# Replacements in a helical minibinder against the Tdi1 C-terminal domain

The target is the C-terminal domain of Tdi1, an immunity protein of the bacterial type VI secretion system. The binder is a 68-residue minibinder with an N-terminal loop, a first helix, a short connecting loop and a second helix. Every structure here is computed, and every reported effect rests on an interface score from a structure prediction model, not on a measurement.

Target sequence: MIDVDDINEAWGWVGMSAVEVLGANAFGNLIIRDEDDHFWCLRPQELVCEPLARSRAALDALAYNQDFLNDWYMPEAVRLAEAALGPLTEGRKYCLKIPSALGGHYGCDNLATVPLAELIRFSGEGAQQFDGLPRWN

Starting binder sequence: VSDLRGYLFVKKFPDEDRIRNLRRLLEANARNPKLSPASKARFREVLEEALAVAEARYRELQREAGRR

The predicted pose of the binder on its target:
Amino acid sequence: MIDVDDINEAWGWVGMSAVEVLGANAFGNLIIRDEDDHFWCLRPQELVCEPLARSRAALDALAYNQDFLNDWYMPEAVRLAEAALGPLTEGRKYCLKIPSALGGHYGCDNLATVPLAELIRFSGEGAQQFDGLPRWN
Amino acid sequence: VSDLRGYLFVKKFPDEDRIRNLRRLLEANARNPKLSPASKARFREVLEEALAVAEARYRELQREAGRR
């Protein structure tokens, strides 16, 4: 798993004080509990860390929301990454060489693996650097 | 669904706006006093590659449109 100190160093500027990682997908998306028992979703490839739920009950309700689960687990992207690169080894996650926030696509020429801590640090630096610029929504 | 998230983000901007925005990010990265030289170099490489891909796609779409 990843040390919460690494998360706070890279992403604390969003106003999150992480105390526990509750889950991670194969692309390093994290569900994080902060010190106020609010819950966040960190998505490295999108360069965002956003509030997800304000209580454990609200978070638990998302386990019954199929759209959230499909978005969270990214089954198609994981299938492509596993076909291109093989299964993940311990401590590593799939990543995009060019993050999707910067126009990168989930294709074999843009897939790689990386240690989770490096993914979180790089994505946090990028998100903070670009936060003051026009968003690509 | 998750494959579409990155695609939808990119699809919200015309190719010309994507190219313009990537150039702005390159300029912002080059001027960023808060990043180490190593981090700035890594982001420069990623942004330059993203820009090259966007420019190539734009030229490809212009050729296809000109053939019609």
């Amino acid at each position: 798993m990843i040390d919460v100190d690494d998360i706070n160093e890279a992403w604390g500027w969003v106003g999150m004080s992480a105390v526990e990682v509750l889950g991670a997908n194969a692309f390093g998306n994290l569900i994080i509990r902060d010190e106020d028992d609010h819950f966040w979703c960190l998505r490295p490839q999108e360069l965002v860390c956003e509030p997800l739920a304000r209580s454990r009950a609200a978070l638990d309700a998302l386990a019954y929301n199929q759209d959230f689960l499909n978005d969270w687990y990214m089954p198609e992207a994981v299938r492509l990454a596993e076909a291109a690169l093989g299964p993940l080894t311990e401590g590593r996650k799939y990543c995009l060489k060019i993050p999707s926030a910067l126009g990168g696509h989930y294709g074999c020429d843009n897939l790689a693996t990386v240690p989770l801590a490096e993914l979180i640090r790089f994505s946090g630096e990028g998100a903070q650097q670009f936060d003051g610029l026009p968003r690509w929504n | 669904v998750s494959d579409l998230r990155g695609y939808l983000f990119v699809k919200k901007f015309p190719d010309e706006d994507r190219i313009r925005n990537l150039r702005r990010l390159l300029e912002a990265n080059a001027r960023n006093p808060k990043l180490s030289p190593a981090s700035k170099a890594r982001f420069r490489e990623v942004l330059e590659e993203a820009l090259a891909v966007a420019e190539a796609r734009y030229r490809e779409l212009q050729r296809e449109a000109g053939r019609r």

In the starting model, the binder sits against a mostly nonpolar surface with a polar rim. Its N-terminal loop places F9 against target A101 and F13 against target W136. On helix 1, N21 also meets W136, L25 lies between F130 and L133, and N29 hydrogen-bonds to Q129. The connecting loop adds a hydrogen bond from N32 to Q129 and a contact from L35 to E125. On helix 2, S39 hydrogen-bonds to E125, R42 lies on F122, F43 covers F122, E125 and G126, L47 reaches L102 and F130, and E49 rests on I98.

Each variant below is compared with the reference, meaning the best design so far. The reference changes only when a variant is favored over it.

## G6P/F9E/L25I

This variant replaces two N-terminal loop residues, G6 and F9, and one helix 1 residue, L25. It is strongly disfavored by the calculation, and the reference stays. In the reference, G6 only grazes target S100, F9 lies on A101, and L25 fills the space by F130 and L133. None of the three new side chains is placed with confidence. F9E probably hurts by putting a charge where an aromatic ring met a nonpolar residue, but the three effects cannot be separated.

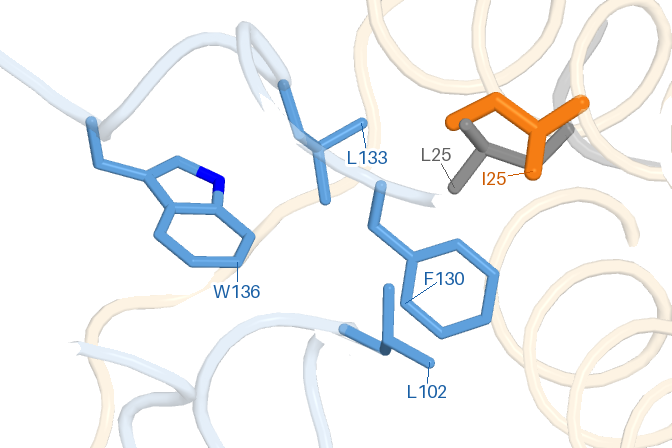
L25I in close-up, with the old side chain gray, the new one orange and target residues L102, F130, L133 and W136 blue. These views use one predicted model apiece and draw its polar contacts as dashes; some don't hold up in repeat predictions, and the text doesn't count them.

## N21Q/L25F/L47Q

Here N21 and L25 on helix 1 and L47 on helix 2 are replaced together. The combination is predicted to destabilize the complex by a large margin, so the reference is kept. It gives up N21's contact with target W136, L25's with F130 and L133, and L47's with L102 and F130, and the model offers no reliable new positions. L47Q plausibly costs most in kind, since it sets a polar amide against nonpolar L102 and F130, though no single replacement is isolated.

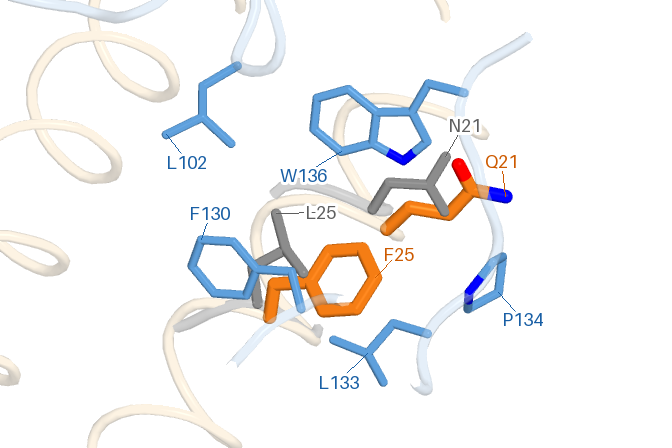
L25F and N21Q, laid onto the earlier design's pose, near target residues L102, F130, L133, P134 and W136.

## V1M/F43I/E49Q

V1 is at the very start of the chain, while F43 and E49 are both on helix 2. Changing all three is strongly disfavored by the calculation, and the reference is unchanged. V1 makes only slight contact with target N70 and D71. F43 lies across F122, E125 and G126, and E49 rests on I98. The new side chains have no dependable placement. One likely factor is F43I, which removes an aromatic ring from beside aromatic F122.

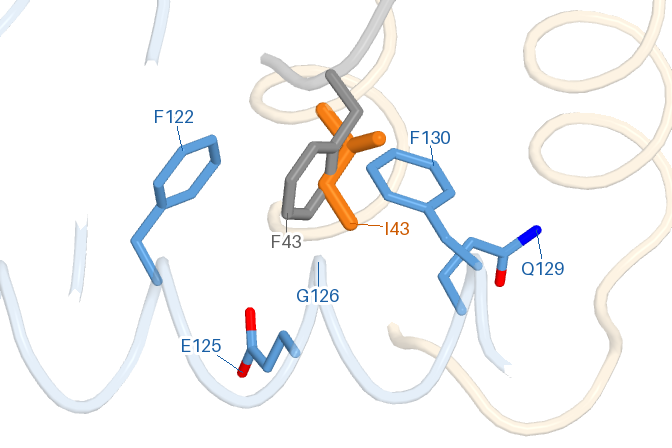
F43I in close-up, with target residues F122, E125, G126, Q129 and F130.

## S2L/N21V/F43S

This variant changes S2 in the N-terminal loop, N21 on helix 1 and F43 on helix 2. The complex is predicted to be much less stable than the reference, which remains in place. S2 makes only a light contact with target D71, N21 meets W136, and F43 covers F122, E125 and G126. No new contacts can be read with confidence. Serine is small and polar, so F43S probably leaves much of the surface by F122 uncovered, but the other two changes may also contribute.

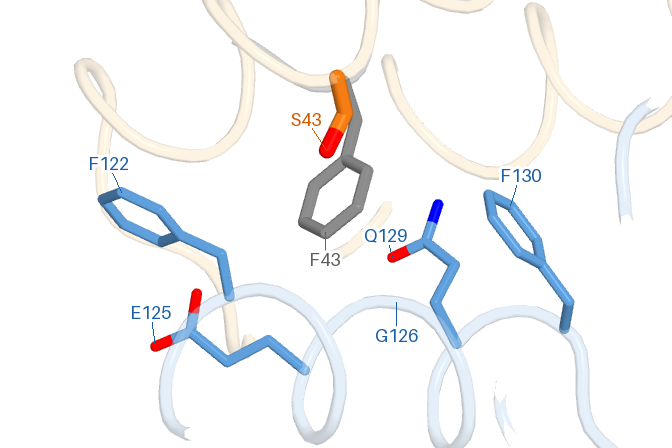
F43S in close-up, with target residues F122, E125, G126, Q129 and F130.

## N32V

A single replacement is made in the loop between the helices. N32V is strongly disfavored by the calculation, and the reference keeps its asparagine. N32 hydrogen-bonds to target Q129, whereas valine's side chain cannot hydrogen-bond at all. Although the valine is not placed confidently, losing that polar partner is a reasonable explanation, and here no other edit confuses the reading.

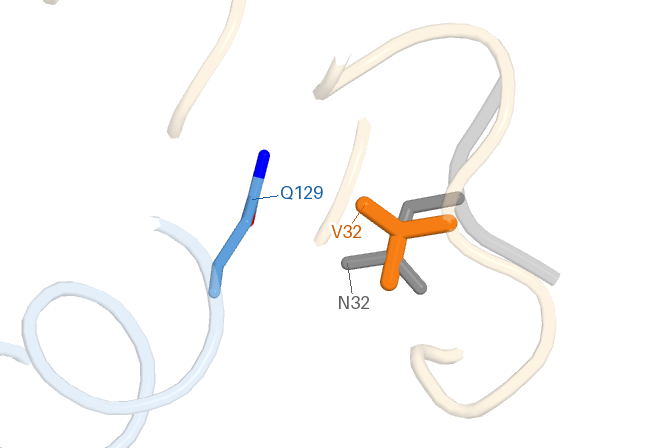
N32V in close-up, with target residue Q129.

## L25Q/L35Y/A50S

The three sites are L25 on helix 1, L35 in the connecting loop and A50 on helix 2. Together the replacements are predicted to destabilize the complex strongly, and none is carried forward. L25 lies on target F130 and L133, L35 touches E125, and A50 just reaches I98 and L102. The model gives no trustworthy position for any of the new residues. L25Q likely contributes by putting a polar group against two nonpolar side chains.

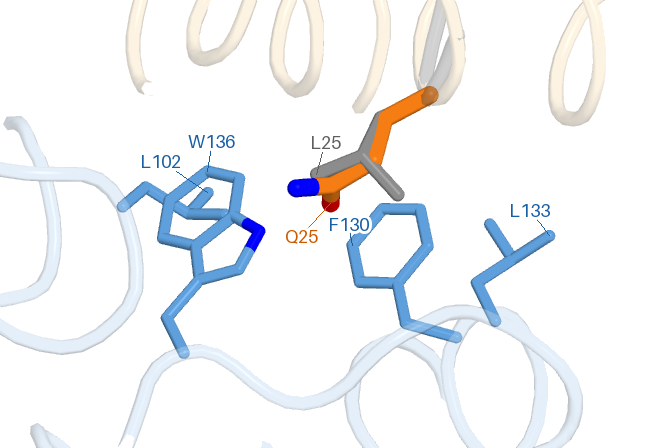
L25Q, laid onto the earlier design's pose, with target residues L102, F130, L133 and W136.

## R5N/F13L/L35V

R5 and F13 belong to the N-terminal loop, and L35 to the connecting loop. The variant is disfavored by the calculation, plainly but less severely than those above, so the reference holds. The binder shifts on the target. R5's slight contact with E46 gives way to an equally slight one from N5 to H105 and Y106. F13 had lain on W136, but L13 makes no lasting contact. V35 only brushes Q129, where L35 had met E125. Both nonpolar replacements are smaller, which may explain part of the loss.

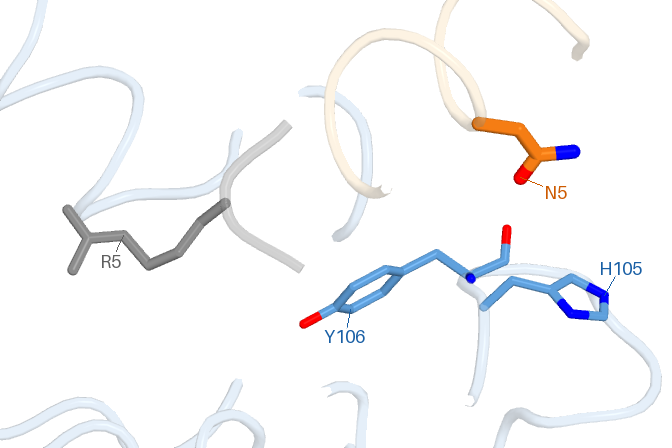
R5N, with the old binder laid onto the new pose, near target residues H105 and Y106.

## N32T

The connecting loop is changed alone again, this time to threonine. N32T is predicted to destabilize the complex, though less than valine at the same site, and the reference is retained. Asparagine's hydrogen bond to target Q129 is not confidently replaced. Threonine keeps a polar hydroxyl but lacks the amide, so polarity alone seems not to be enough here.

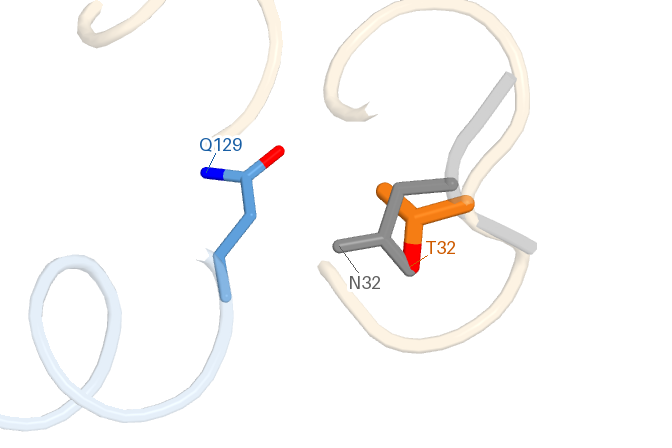
N32T in close-up, with target residue Q129.

## S2W/L22I/E49I

This combination alters S2 in the N-terminal loop, L22 on helix 1 and E49 on helix 2. It is disfavored by the calculation, and the reference does not change. W2 settles on nothing, where S2 had at least grazed target D71. L22's slight contact with L102 is not kept by isoleucine, while I49 still lies on I98 as E49 did. The contacts show little that would account for the size of the effect.

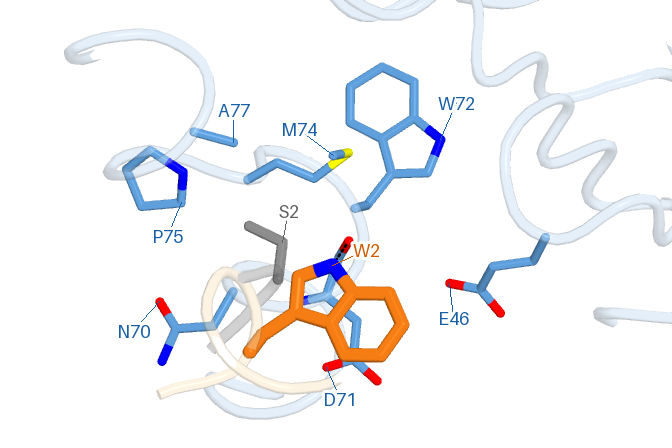
S2W in close-up, with target residues E46, N70, D71, W72, M74, P75 and A77.

## F43W

On helix 2, phenylalanine 43 alone becomes tryptophan. F43W is favored by the calculation, and W43 enters the reference. F43 covers target F122, E125 and G126. W43 keeps F122 and G126 and extends to L47, P99 and F130, while the binder shifts and F13 loses W136. The larger aromatic surface probably does more against this nonpolar patch than F13's lost contact takes away.

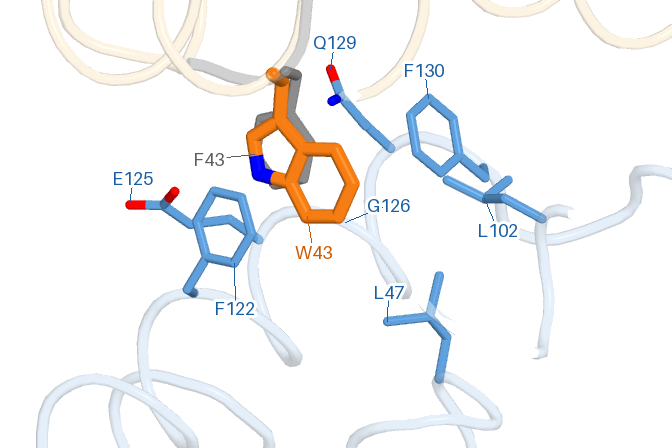
F43W in close-up, with target residues L47, L102, F122, E125, G126, Q129 and F130.

## L25N/N32E/S39D

Against the W43 reference, this variant changes L25 on helix 1, N32 in the connecting loop and S39 at the start of helix 2. It is predicted to destabilize the complex, and all three changes are dropped. N25 keeps target F130 but loses L133. E32 touches Q129 without the former hydrogen bond. D39 gives up S39's hydrogen bond to E125 for a salt bridge with R121. The pose also shifts, bringing L22 onto L102 and W43 into a hydrogen bond with E125. These gains do not compensate, perhaps because D39 now sits near E125, which carries the same charge.

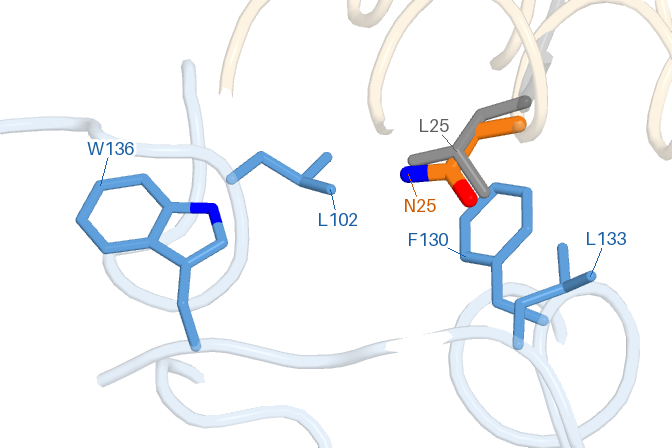
L25N in close-up, with target residues L102, F130, L133 and W136.

## N21D/L22Q/E49M

Two neighbors on helix 1, N21 and L22, change together with E49 on helix 2. The combination is predicted to stabilize the complex, and all three replacements join W43 in the reference. D21 still lies on target W136, and Q22 grazes L102 just as L22 did. M49 holds I98 and adds K97, and a shift in pose brings L8 onto A101. E49M has the clearest change in contact, and a nonpolar side chain plausibly suits I98 better than a charged one, but the gain belongs to the set.

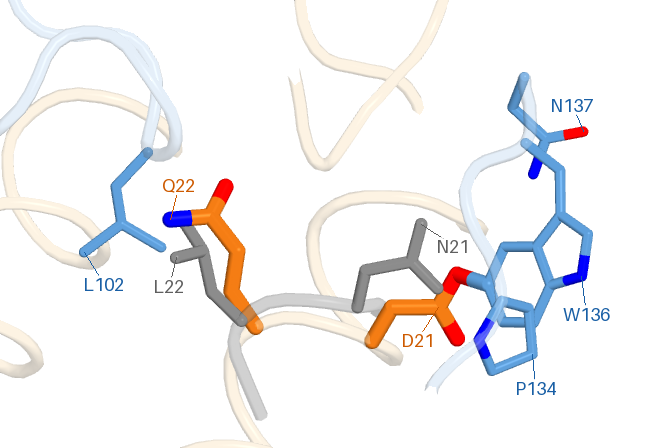
N21D and L22Q in close-up, with target residues L102, P134, W136 and N137.

## Y7H/N32W/R42F

The sites are Y7 in the N-terminal loop, N32 in the connecting loop and R42 on helix 2. The variant is strongly disfavored by the calculation, and the reference keeps all three original residues. H7 moves from target S100 to V48. W32 covers Q128 and Q129 but loses the hydrogen bond to Q129. F42 stays on F122, yet R42's salt bridge with E118 is gone. W43 gains P99, while V46 loses F122. Losing the charge pair with E118 is a likely part of the cost, though not a proven one.

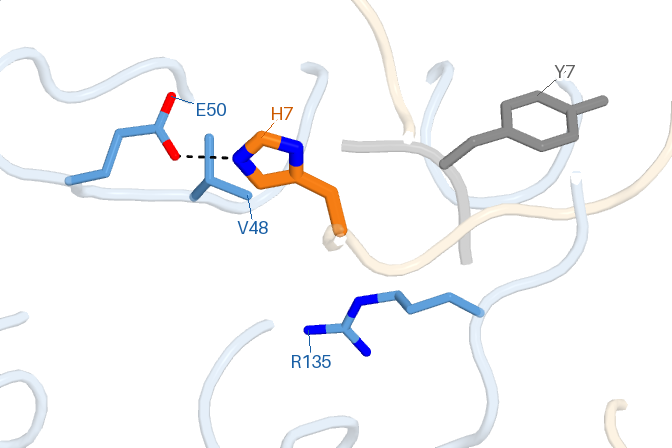
Y7H, with the old binder laid onto the new pose, near target residues V48, E50 and R135.

## W43F

This single replacement puts phenylalanine back at position 43 on helix 2, now within the updated reference. W43F is predicted to destabilize the complex strongly, and tryptophan stays. W43 lies on target L47, F122, G126 and F130, and its side chain hydrogen-bonds to the backbone of F122. F43 retains F122, G126 and F130 and touches E125, but loses L47 and the hydrogen bond. The pose shifts, and L8 leaves A101. Phenylalanine is smaller and has no side-chain group able to hydrogen-bond, which fits the result.

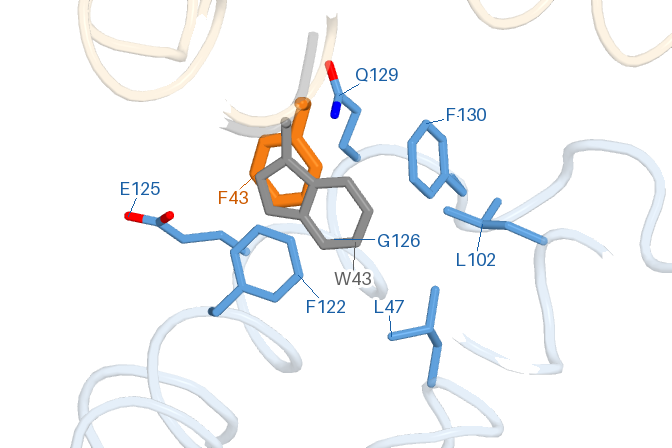
W43F in close-up, with target residues L47, L102, F122, E125, G126, Q129 and F130.

## W43I

The same position is now changed to isoleucine, again alone. W43I is strongly disfavored by the calculation, and the reference is untouched. The model does not place I43 reliably, so only the loss can be described: tryptophan's contacts with target L47, F122, G126 and F130, and its hydrogen bond to the F122 backbone. Isoleucine is nonpolar but not aromatic, suggesting that greasiness alone does not meet the need here.

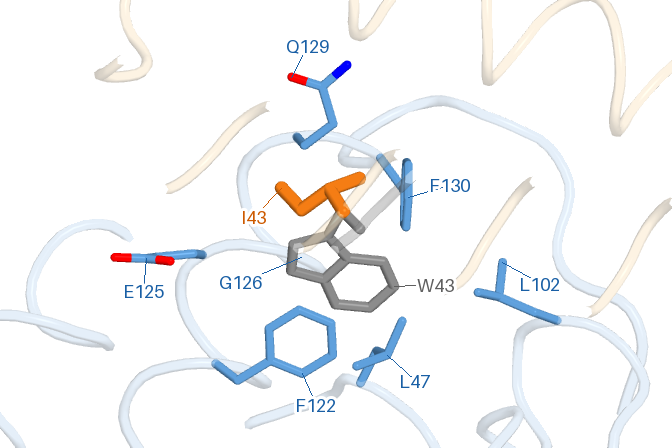
W43I in close-up, with target residues L47, L102, F122, E125, G126, Q129 and F130.

## V1M/D17E/A28I

V1 begins the chain, and D17 and A28 lie on helix 1. Together their replacements are favored by the calculation, and all three enter the reference. M1, like V1, has no steady contact, and E17 only grazes target W136, where D17 had grazed N137. I28 reaches F130 and L133, which A28 did not touch. In the shifted pose, L8 and F9 gain backbone hydrogen bonds to the backbones of W136 and A101, and F9 also meets L47. K11 loses N137 and D21 loses W136. The added nonpolar bulk of I28 is a plausible contributor, but the effect is not isolated.

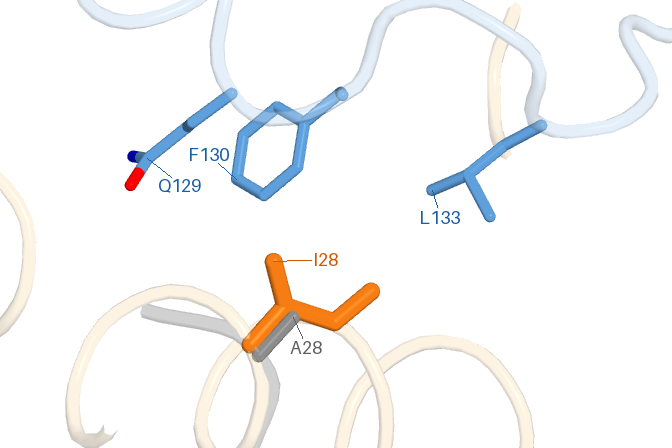
A28I in close-up, with target residues Q129, F130 and L133.

## L8Y/L47Y/A50I

One N-terminal loop residue, L8, and two helix 2 residues, L47 and A50, are replaced. The variant is predicted to destabilize the complex strongly, and the reference stands. Y8 leaves target A101 and W136, along with its backbone hydrogen bond to W136, for I98 and N110. Y47 keeps L102 and gains a hydrogen bond to Q129 but loses F130. I50 keeps I98 and adds L102. As the pose shifts, Y7's backbone hydrogen-bonds to H105, and F9 and R18 reach W136, but F9 loses L47 and both its side-chain and backbone contacts with A101. The bulkier side chains may not fit without displacing the loop.

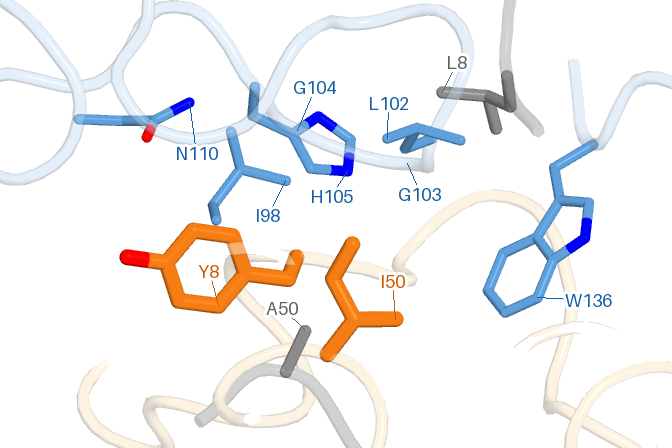
L8Y and A50I, with the old binder laid onto the new pose, near target residues I98, L102, G103, G104, H105, N110 and W136.

## The best design

The best design overall is the reference that carries V1M, D17E, N21D, L22Q, A28I, F43W and E49M. It is strongly favored by the calculation over the starting design, and its modelled interface is confident.

Best binder sequence: MSDLRGYLFVKKFPDEERIRDQRRLLEINARNPKLSPASKARWREVLEMALAVAEARYRELQREAGRR

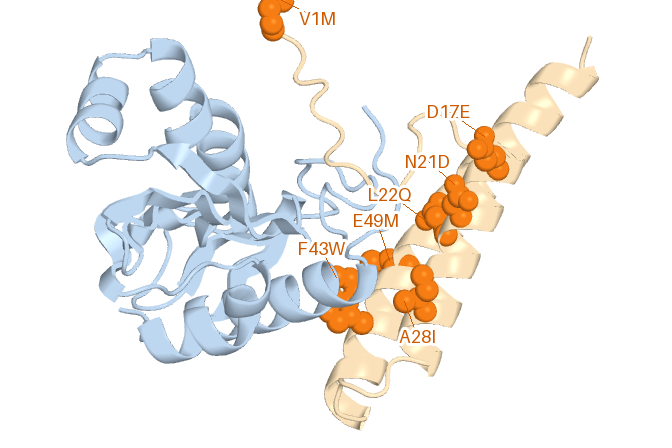
The whole complex, with the target pale blue, the binder pale orange and the side chains that differ from the start shown as orange spheres.

## What this target wants from a binder

The predictions most clearly favor tryptophan at binder position 43, facing target L47, F122, G126 and F130. Phenylalanine and isoleucine each do much worse there when tested alone, so the site appears to want a large aromatic side chain that can also hydrogen-bond to the F122 backbone. Position 32 is the other well-isolated case. Asparagine, hydrogen-bonded to Q129, is favored over valine and threonine, and the variants containing glutamate or tryptophan there also fare worse.

Other lessons come from combined edits and are less certain. Leucine is the safest choice at positions 25 and 47, near F130 with L133 or L102: every variant that changes either is disfavored. Isoleucine at 28 and methionine at 49 appear in favored combinations and add nonpolar contact, at F130 and L133 and at K97 and I98. At the polar rim, the predictions favor keeping S39 by E125 and R42 paired with E118. In the N-terminal loop, they favor keeping L8 and F9, whose backbones bond to those of W136 and A101.

What to avoid follows from the same surface: polar or charged side chains against its nonpolar center, extra negative charge beside E125, and bulk that may push the N-terminal loop out of place.